How do you grip a surface that mixes charged, polar and greasy side chains? Covering a hydrophobic group is usually favorable, but burying a polar one strips away its water, and the binder must offer something in return. That is the problem posed by ribosome-binding factor A from Betaproteobacteria, and our binder is a nanobody. Every structure here is computed, and every effect on binding is a prediction rather than a measurement.

Here is the target: MPKNFTRSDRIAQQLQRDLAELIRAELDHPKASLITITDVEVTRDYSHAKVFYTFLGTAEEAEAIAAKLEAAKGYLRSELARGFKLFKMPELHFHYDHSVEQGMHLDSLIAEAGRLPKAPDEEA

And the starting nanobody: QVQLQESGGGLVQAGGSLRLSCKASGIDLEDYAVTWYRQAPGKERELVALITSTGTSNTVDSVKGRFTISRDNVQNTVYLEMNNLKPEDTAVYYCNATRGSKRRKYWGQGTQVTVSS

In silico complex, binder last:
Amino acid sequence: MPKNFTRSDRIAQQLQRDLAELIRAELDHPKASLITITDVEVTRDYSHAKVFYTFLGTAEEAEAIAAKLEAAKGYLRSELARGFKLFKMPELHFHYDHSVEQGMHLDSLIAEAGRLPKAPDEEA
Amino acid sequence: QVQLQESGGGLVQAGGSLRLSCKASGIDLEDYAVTWYRQAPGKERELVALITSTGTSNTVDSVKGRFTISRDNVQNTVYLEMNNLKPEDTAVYYCNATRGSKRRKYWGQGTQVTVSS
């Protein structure tokens, strides 16, 4: 292992697994199975979780999916809390993972081929 | 330094099968989501399949039931099993590794898949 896992890293991995299962099983949308949780980042104080996801449908369907996830985030948090032995369950914040669209564009490929370290905020 | 290397491409008859590999060095691929893309000549690059660091996978509708993505974290490798190949699957296939939207993306060099009738 090149580094120690922090407690927040372990929680993030567990949330990613559990949330993926919950969304597949519980979200009320016919295309919920096309949602993929690509990463979860948890703050050091465990108060917030950024949940990155992608959706393998149309852009219009993705808007509806985003609305469904937003509407369900309190329910999902409550269900996750039943399975976790945390003192506090983080608030969930869903963020669409635009890396899929970026990977489909030639300009993004040229930027990666040019190989300078990119600042974390280059896509925002 | 980080490298992703695709392999396993080649020429295959329609209906045939191939397994592509995306092997990483310089990173621990188990921490990354891995996405396969493909690009046919003169066309835009398109998504094919993805697998998350926790093993959840998904494929686009056009290859669903024919392509399977999997990971072997011991070998630091992600696979794309392609069955019942069709001429329209002909493309250069690329793997990409990402971790969160703020992280740097790593790309392989691509492997050619050619499906003849």

Numbering runs sequentially along each chain, not by an antibody scheme. At the outset, the binder's framework lies against target Val100, Gly103 and Met104, CDR2 reaches target Gln16, Arg17 and Thr36, and CDR3 meets target Asp39 and Phe52.

## S101L

We begin in CDR3, where binder Ser101 rests against target Phe52. It would seem that S101L leaves predicted affinity lower, so serine stays. The variant cannot be placed reliably on the target, but leucine may be a poor neighbor for the nearby acidic side chains.

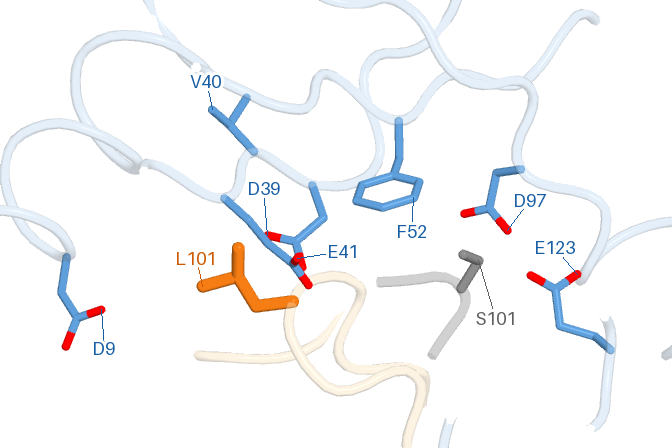
S101L laid onto the earlier pose, with the old side chain gray, the new one orange, and target residues, including Asp39, Glu41 and Phe52, blue. Dashes in these pictures mark polar contacts in a single prediction; the text counts only contacts that most of the models share.

## T54V

In CDR2, binder Thr54 lies against target Gln16 and Arg17. The T54V variant looks like a better binder in the prediction, and becomes the best design so far. Valine keeps both contacts and adds target Gln13. Trading a hydroxyl for a methyl probably suits the carbon stems of these polar side chains.

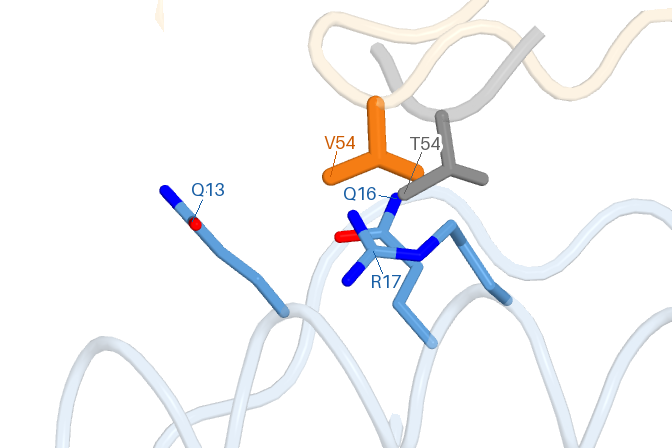
T54V beside target Gln13, Gln16 and Arg17.

## D31F/L50K/R99N

Binder Asp31 grazes target Lys3, binder Leu50 sits on target Thr36, and binder Arg99 has no steady partner. The predicted call for D31F/L50K/R99N is sharply reduced binding. No dependable pose emerges. Burying a lysine could be costly, but we cannot separate the three effects.

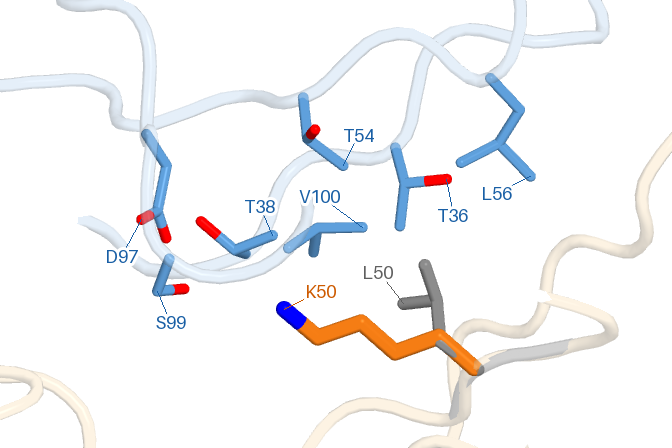
L50K laid onto the earlier pose, near target Thr36, Leu56 and Val100.

## V54I

Back to binder Val54, which touches target Gln13, Gln16 and Arg17. V54I adds a single carbon, and it seems to leave computed affinity lower. With no trustworthy pose, we can only infer that the space suits valine and has little room for more.

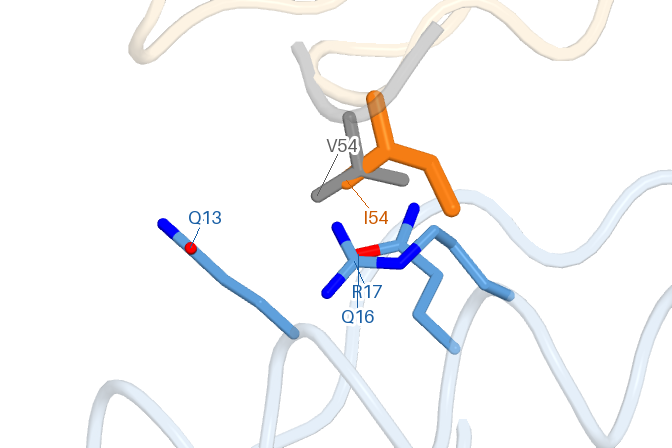
V54I beside target Gln13, Gln16 and Arg17.

## T52L/R104M/Y106F

Binder Thr52 brushes target Gln16 and the strand from Thr36 to Thr38, while binder Arg104 and Tyr106 make no lasting contact. In the model, T52L/R104M/Y106F looks like a far worse binder than the best design so far. Its placement is uncertain. Leucine might crowd the strand, though either CDR3 mutation could also be responsible.

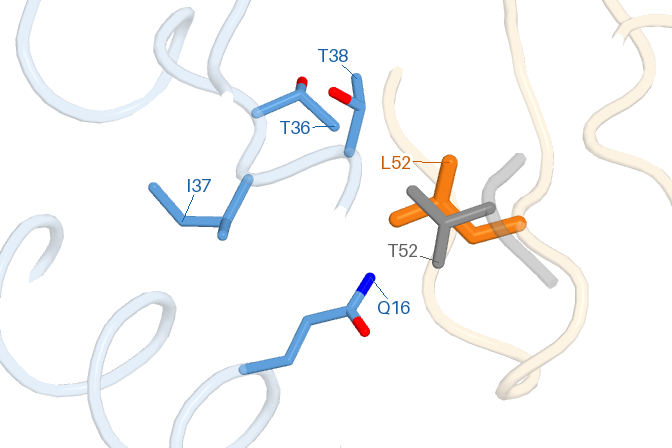
T52L near target Gln16, Thr36, Ile37 and Thr38.

## D31Y

Now take D31Y, at the CDR1 aspartate that only skims target Lys3. The prediction is enhanced binding, and we carry it forward with T54V. Tyrosine meets target Gln13 and the pose shifts. Target Asp39 gains a hydrogen bond from the binder's Gly100 backbone and a salt bridge from binder Arg103, which also reaches target Phe52. Contacts with target Leu56 and Gln102 are lost. The benefit may come from both the broad ring and the reseated CDR3.

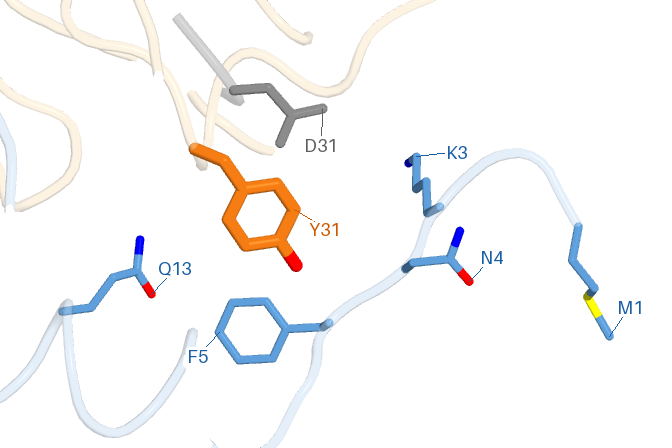
D31Y near target Lys3, Phe5 and Gln13.

## R99L

In this pose, binder Arg99 forms a salt bridge with target Asp9. R99L would seem to lower predicted affinity. Leucine finds no stable partner, the binder shifts, and the newly gained contacts with target Asp39 and Phe52 disappear. The charge pair probably helps position the loop.

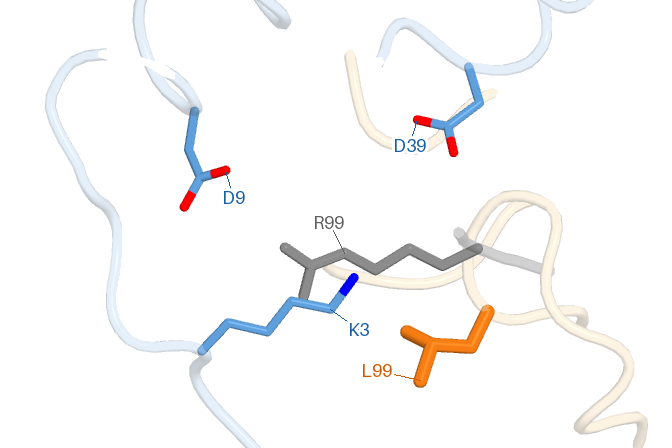
R99L near target Lys3, Asp9 and Asp39.

## S53I

Binder Ser53 is just within reach of target Gln13 and Gln16. The S53I variant is modeled as a worse binder than the best design so far. Isoleucine does settle against target Gln13, but the pose moves and CDR3 loses contacts with target Asp39, Glu41 and Phe52. A local gain apparently costs more elsewhere.

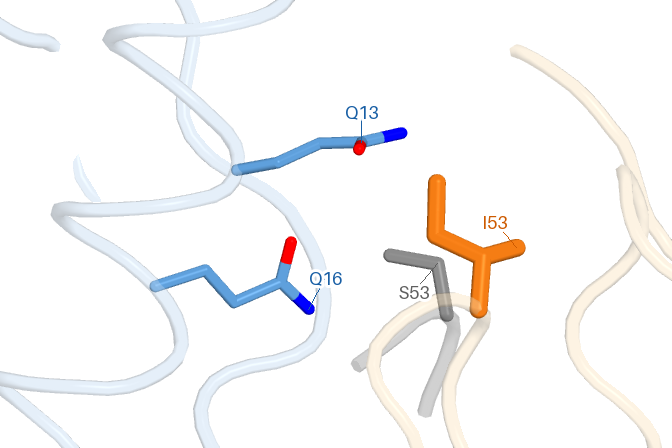
S53I beside target Gln13 and Gln16.

## A33F

Next is A33F, where the binder's alanine hardly reaches target Thr38. The predicted call is greatly enhanced binding, so it joins T54V and D31Y. The ring lies against target Thr38 and Val100, plausibly filling a gap with hydrophobic surface. Binder Asn58 loses its hydrogen bonds, while new contacts form with target Asp97, Ser99 and Leu106.

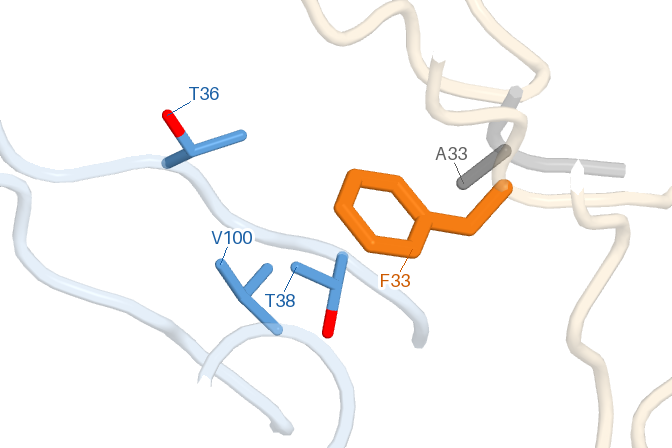
A33F near target Thr36, Thr38 and Val100.

## Y31D

Binder Tyr31 now rests on target Phe5 and Asp9, and Y31D restores the original residue. This appears to leave predicted affinity lower. Aspartate makes no steady contact, and salt bridges to target Asp9 and Asp39 are lost, although binder Asn58 regains its hydrogen bonds. Likely causes are the missing ring and repulsion from target Asp9.

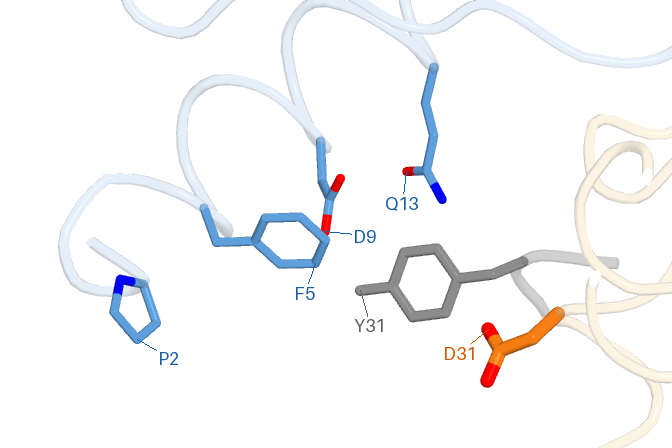
Y31D near target Phe5, Asp9 and Gln13.

## D28S/F33L/K105Y

Binder Asp28 grazes target Pro2, binder Phe33 covers target Thr38 and Val100, and binder Lys105 hydrogen-bonds to target Ser99 and Gln102. Computationally, D28S/F33L/K105Y looks like a worse binder. In a shifted pose, serine has no regular partner, leucine keeps only target Thr38, and tyrosine bonds to target Glu112. Salt bridges to target Asp9 and Asp39 also go. These losses may explain the result, without singling out one mutation.

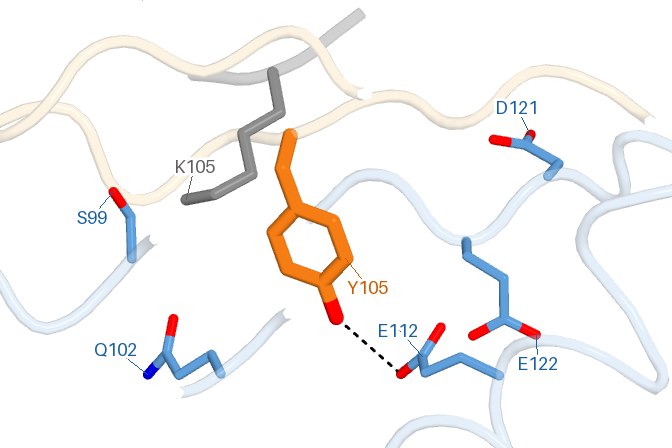
K105Y near target Ser99, Gln102 and Glu112.

## F33Y/T52N/S53T

F33Y/T52N/S53T alters that same ring, the threonine skimming the target strand, and a serine now hydrogen-bonded to target Gln16. The prediction is much weaker binding. Yet locally things look reasonable: tyrosine keeps target Thr38 and bonds to Asp97, asparagine bonds to the target's Ile37 backbone, and threonine retains target Gln16. However, the ring leaves target Val100, and CDR3 loses bonds to target Asp9 and Asp39. New hydrogen bonds may earn little when they merely replace bonds to water.

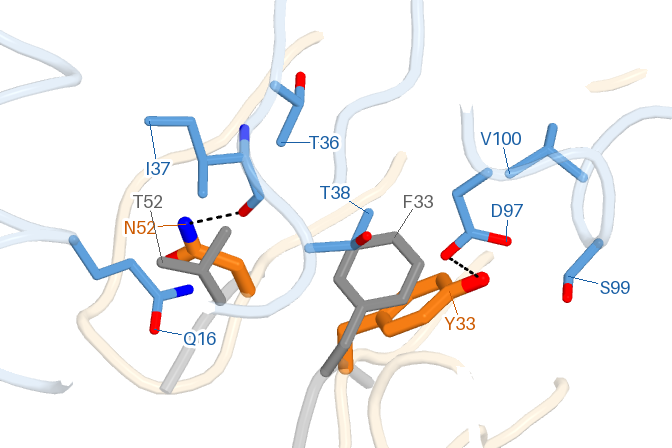
F33Y and T52N near target Ile37, Thr38, Asp97 and Val100.

## R104E

R104E reverses the charge of a binder residue with no steady target contact. It would seem to leave computed affinity lower. Glutamate finds no partner either, but the pose shifts and CDR3 loses bonds to target Asp39 and Glu41. Perhaps an acidic surface disfavors a more negative loop even at a distance.

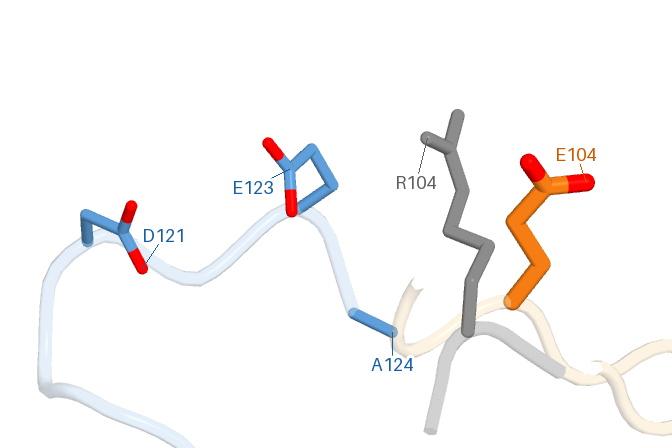
R104E with target Asp121, Glu123 and Ala124.

## K102R

Binder Lys102 also lacks a regular partner. The K102R variant is predicted to bind neither better nor worse than the best design so far, so we keep lysine. Arginine preserves the charge and is equally unengaged. A salt bridge appears between binder Arg45 and target Asp107, without evident benefit.

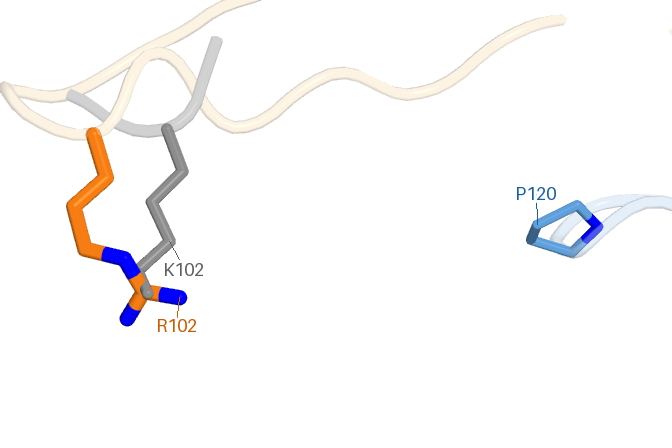
K102R with target Pro120.

## R103G

Binder Arg103 pairs with target Asp39 and Asp97 and leans on target Phe52. For R103G, the predicted call is reduced binding. Glycine retains none of these contacts, and as the binder shifts, bonds to target Asp9, Gln16 and Ser99 go too. Lost charge and added flexibility could both contribute.

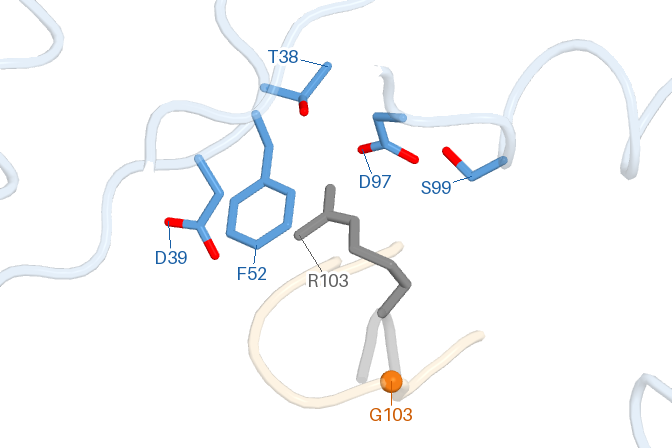
R103G near target Asp39, Phe52 and Asp97.

## L50G/R104L/Y106F

Binder Leu50 now lightly touches target Thr36 and Leu56, while binder Arg104 and Tyr106 remain unengaged. L50G/R104L/Y106F appears to leave predicted affinity far lower. None of the replacements holds the target, and contacts with target Glu41, Phe52 and Leu106 are lost elsewhere. Glycine may leave a cavity, or CDR3 may miss its positive charge; the contacts do not settle it.

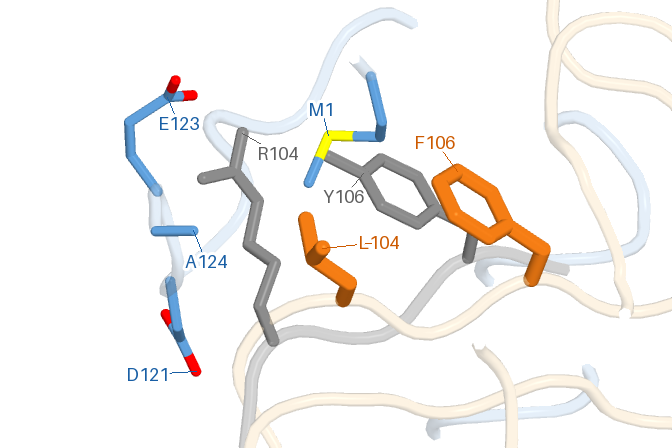
R104L and Y106F with target Met1, Asp121, Glu123 and Ala124.

## D28I/G100A/K102R

Binder Asp28 skims target Pro2, binder Gly100 bonds through its backbone to target Asp39, and binder Lys102 is free. D28I/G100A/K102R looks like a better binder in the model, and all three mutations carry forward. Isoleucine rests on target Pro2, alanine keeps the backbone bond and reaches target Phe52, and arginine pairs with target Asp9. Binder Ser101 switches its hydrogen bonding from target Glu41 to Asp39, which loses its salt bridge to binder Arg103. K102R alone is neutral, so the gain presumably needs at least one of the other mutations.

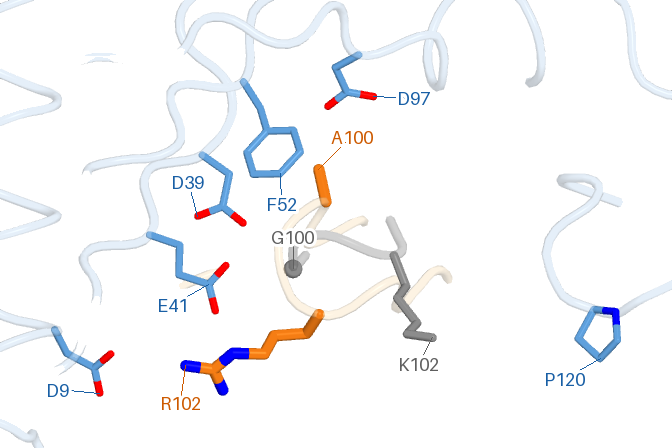
G100A and K102R near target Asp9, Asp39 and Phe52.

## I28M

Consider I28M, at the binder isoleucine touching target Pro2. The predicted call is essentially no change in binding, and isoleucine stays. Methionine makes no lasting contact, which suggests that touching this proline contributes little.

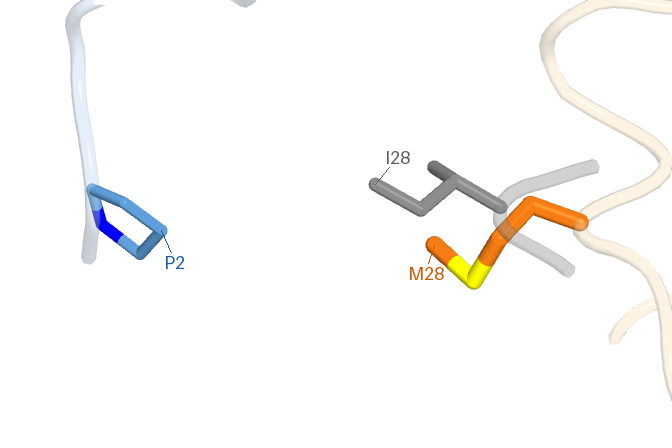
I28M beside target Pro2.

## What this target wants

The best design overall carries D28I/D31Y/A33F/T54V/G100A/K102R. Its interface is confidently modeled, and it is predicted to bind far better than the starting nanobody.

Here is its sequence: QVQLQESGGGLVQAGGSLRLSCKASGIILEYYFVTWYRQAPGKERELVALITSVGTSNTVDSVKGRFTISRDNVQNTVYLEMNNLKPEDTAVYYCNATRASRRRKYWGQGTQVTVSS

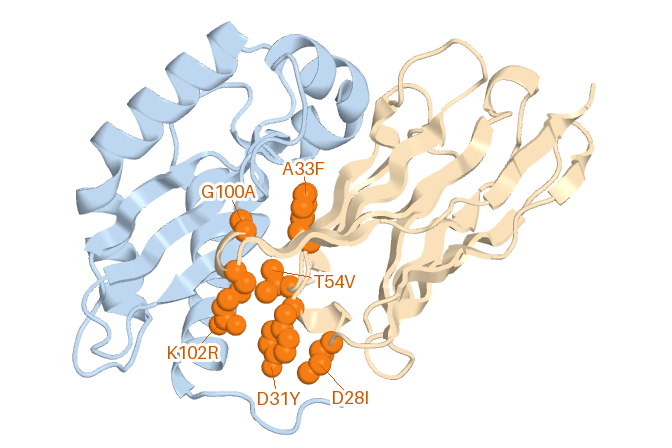
The final complex, with the target pale blue, the binder pale orange, and side chains that differ from the start as orange spheres.

The predictions favor well-fitted hydrophobic side chains at particular binder positions. Phenylalanine at 33, against target Thr38 and Val100, gives the largest single gain. Tyrosine at 31 ends up on target Phe5, and valine at 54 suits target Gln16 and Arg17 better than either threonine or isoleucine. The binder's Tyr37, Arg45, Leu47 and Trp107 cover the target helix around Val100 to Met104, though no variant tests them.

In CDR3, they favor small residues next to the target strand and positive charge around them. Binder Ala100 and Ser101 hydrogen-bond to target Asp39 and touch Phe52, while binder Arg99 and Arg102 pair with target Asp9. Arginine also fares better than the replacements tried at binder positions 103 and 104, although neither makes a steady contact in the final model.

They disfavor bulky aliphatic residues at binder positions 53 and 101, acids at 31 and 104, and stripping arginines from CDR3. Binder Leu50 and Thr52 are prudently kept, though that evidence comes only from combined mutations. And judge any new contact by what happens across the whole interface, because several variants gain one locally while loosening CDR3's modeled hold on the target's acidic residues.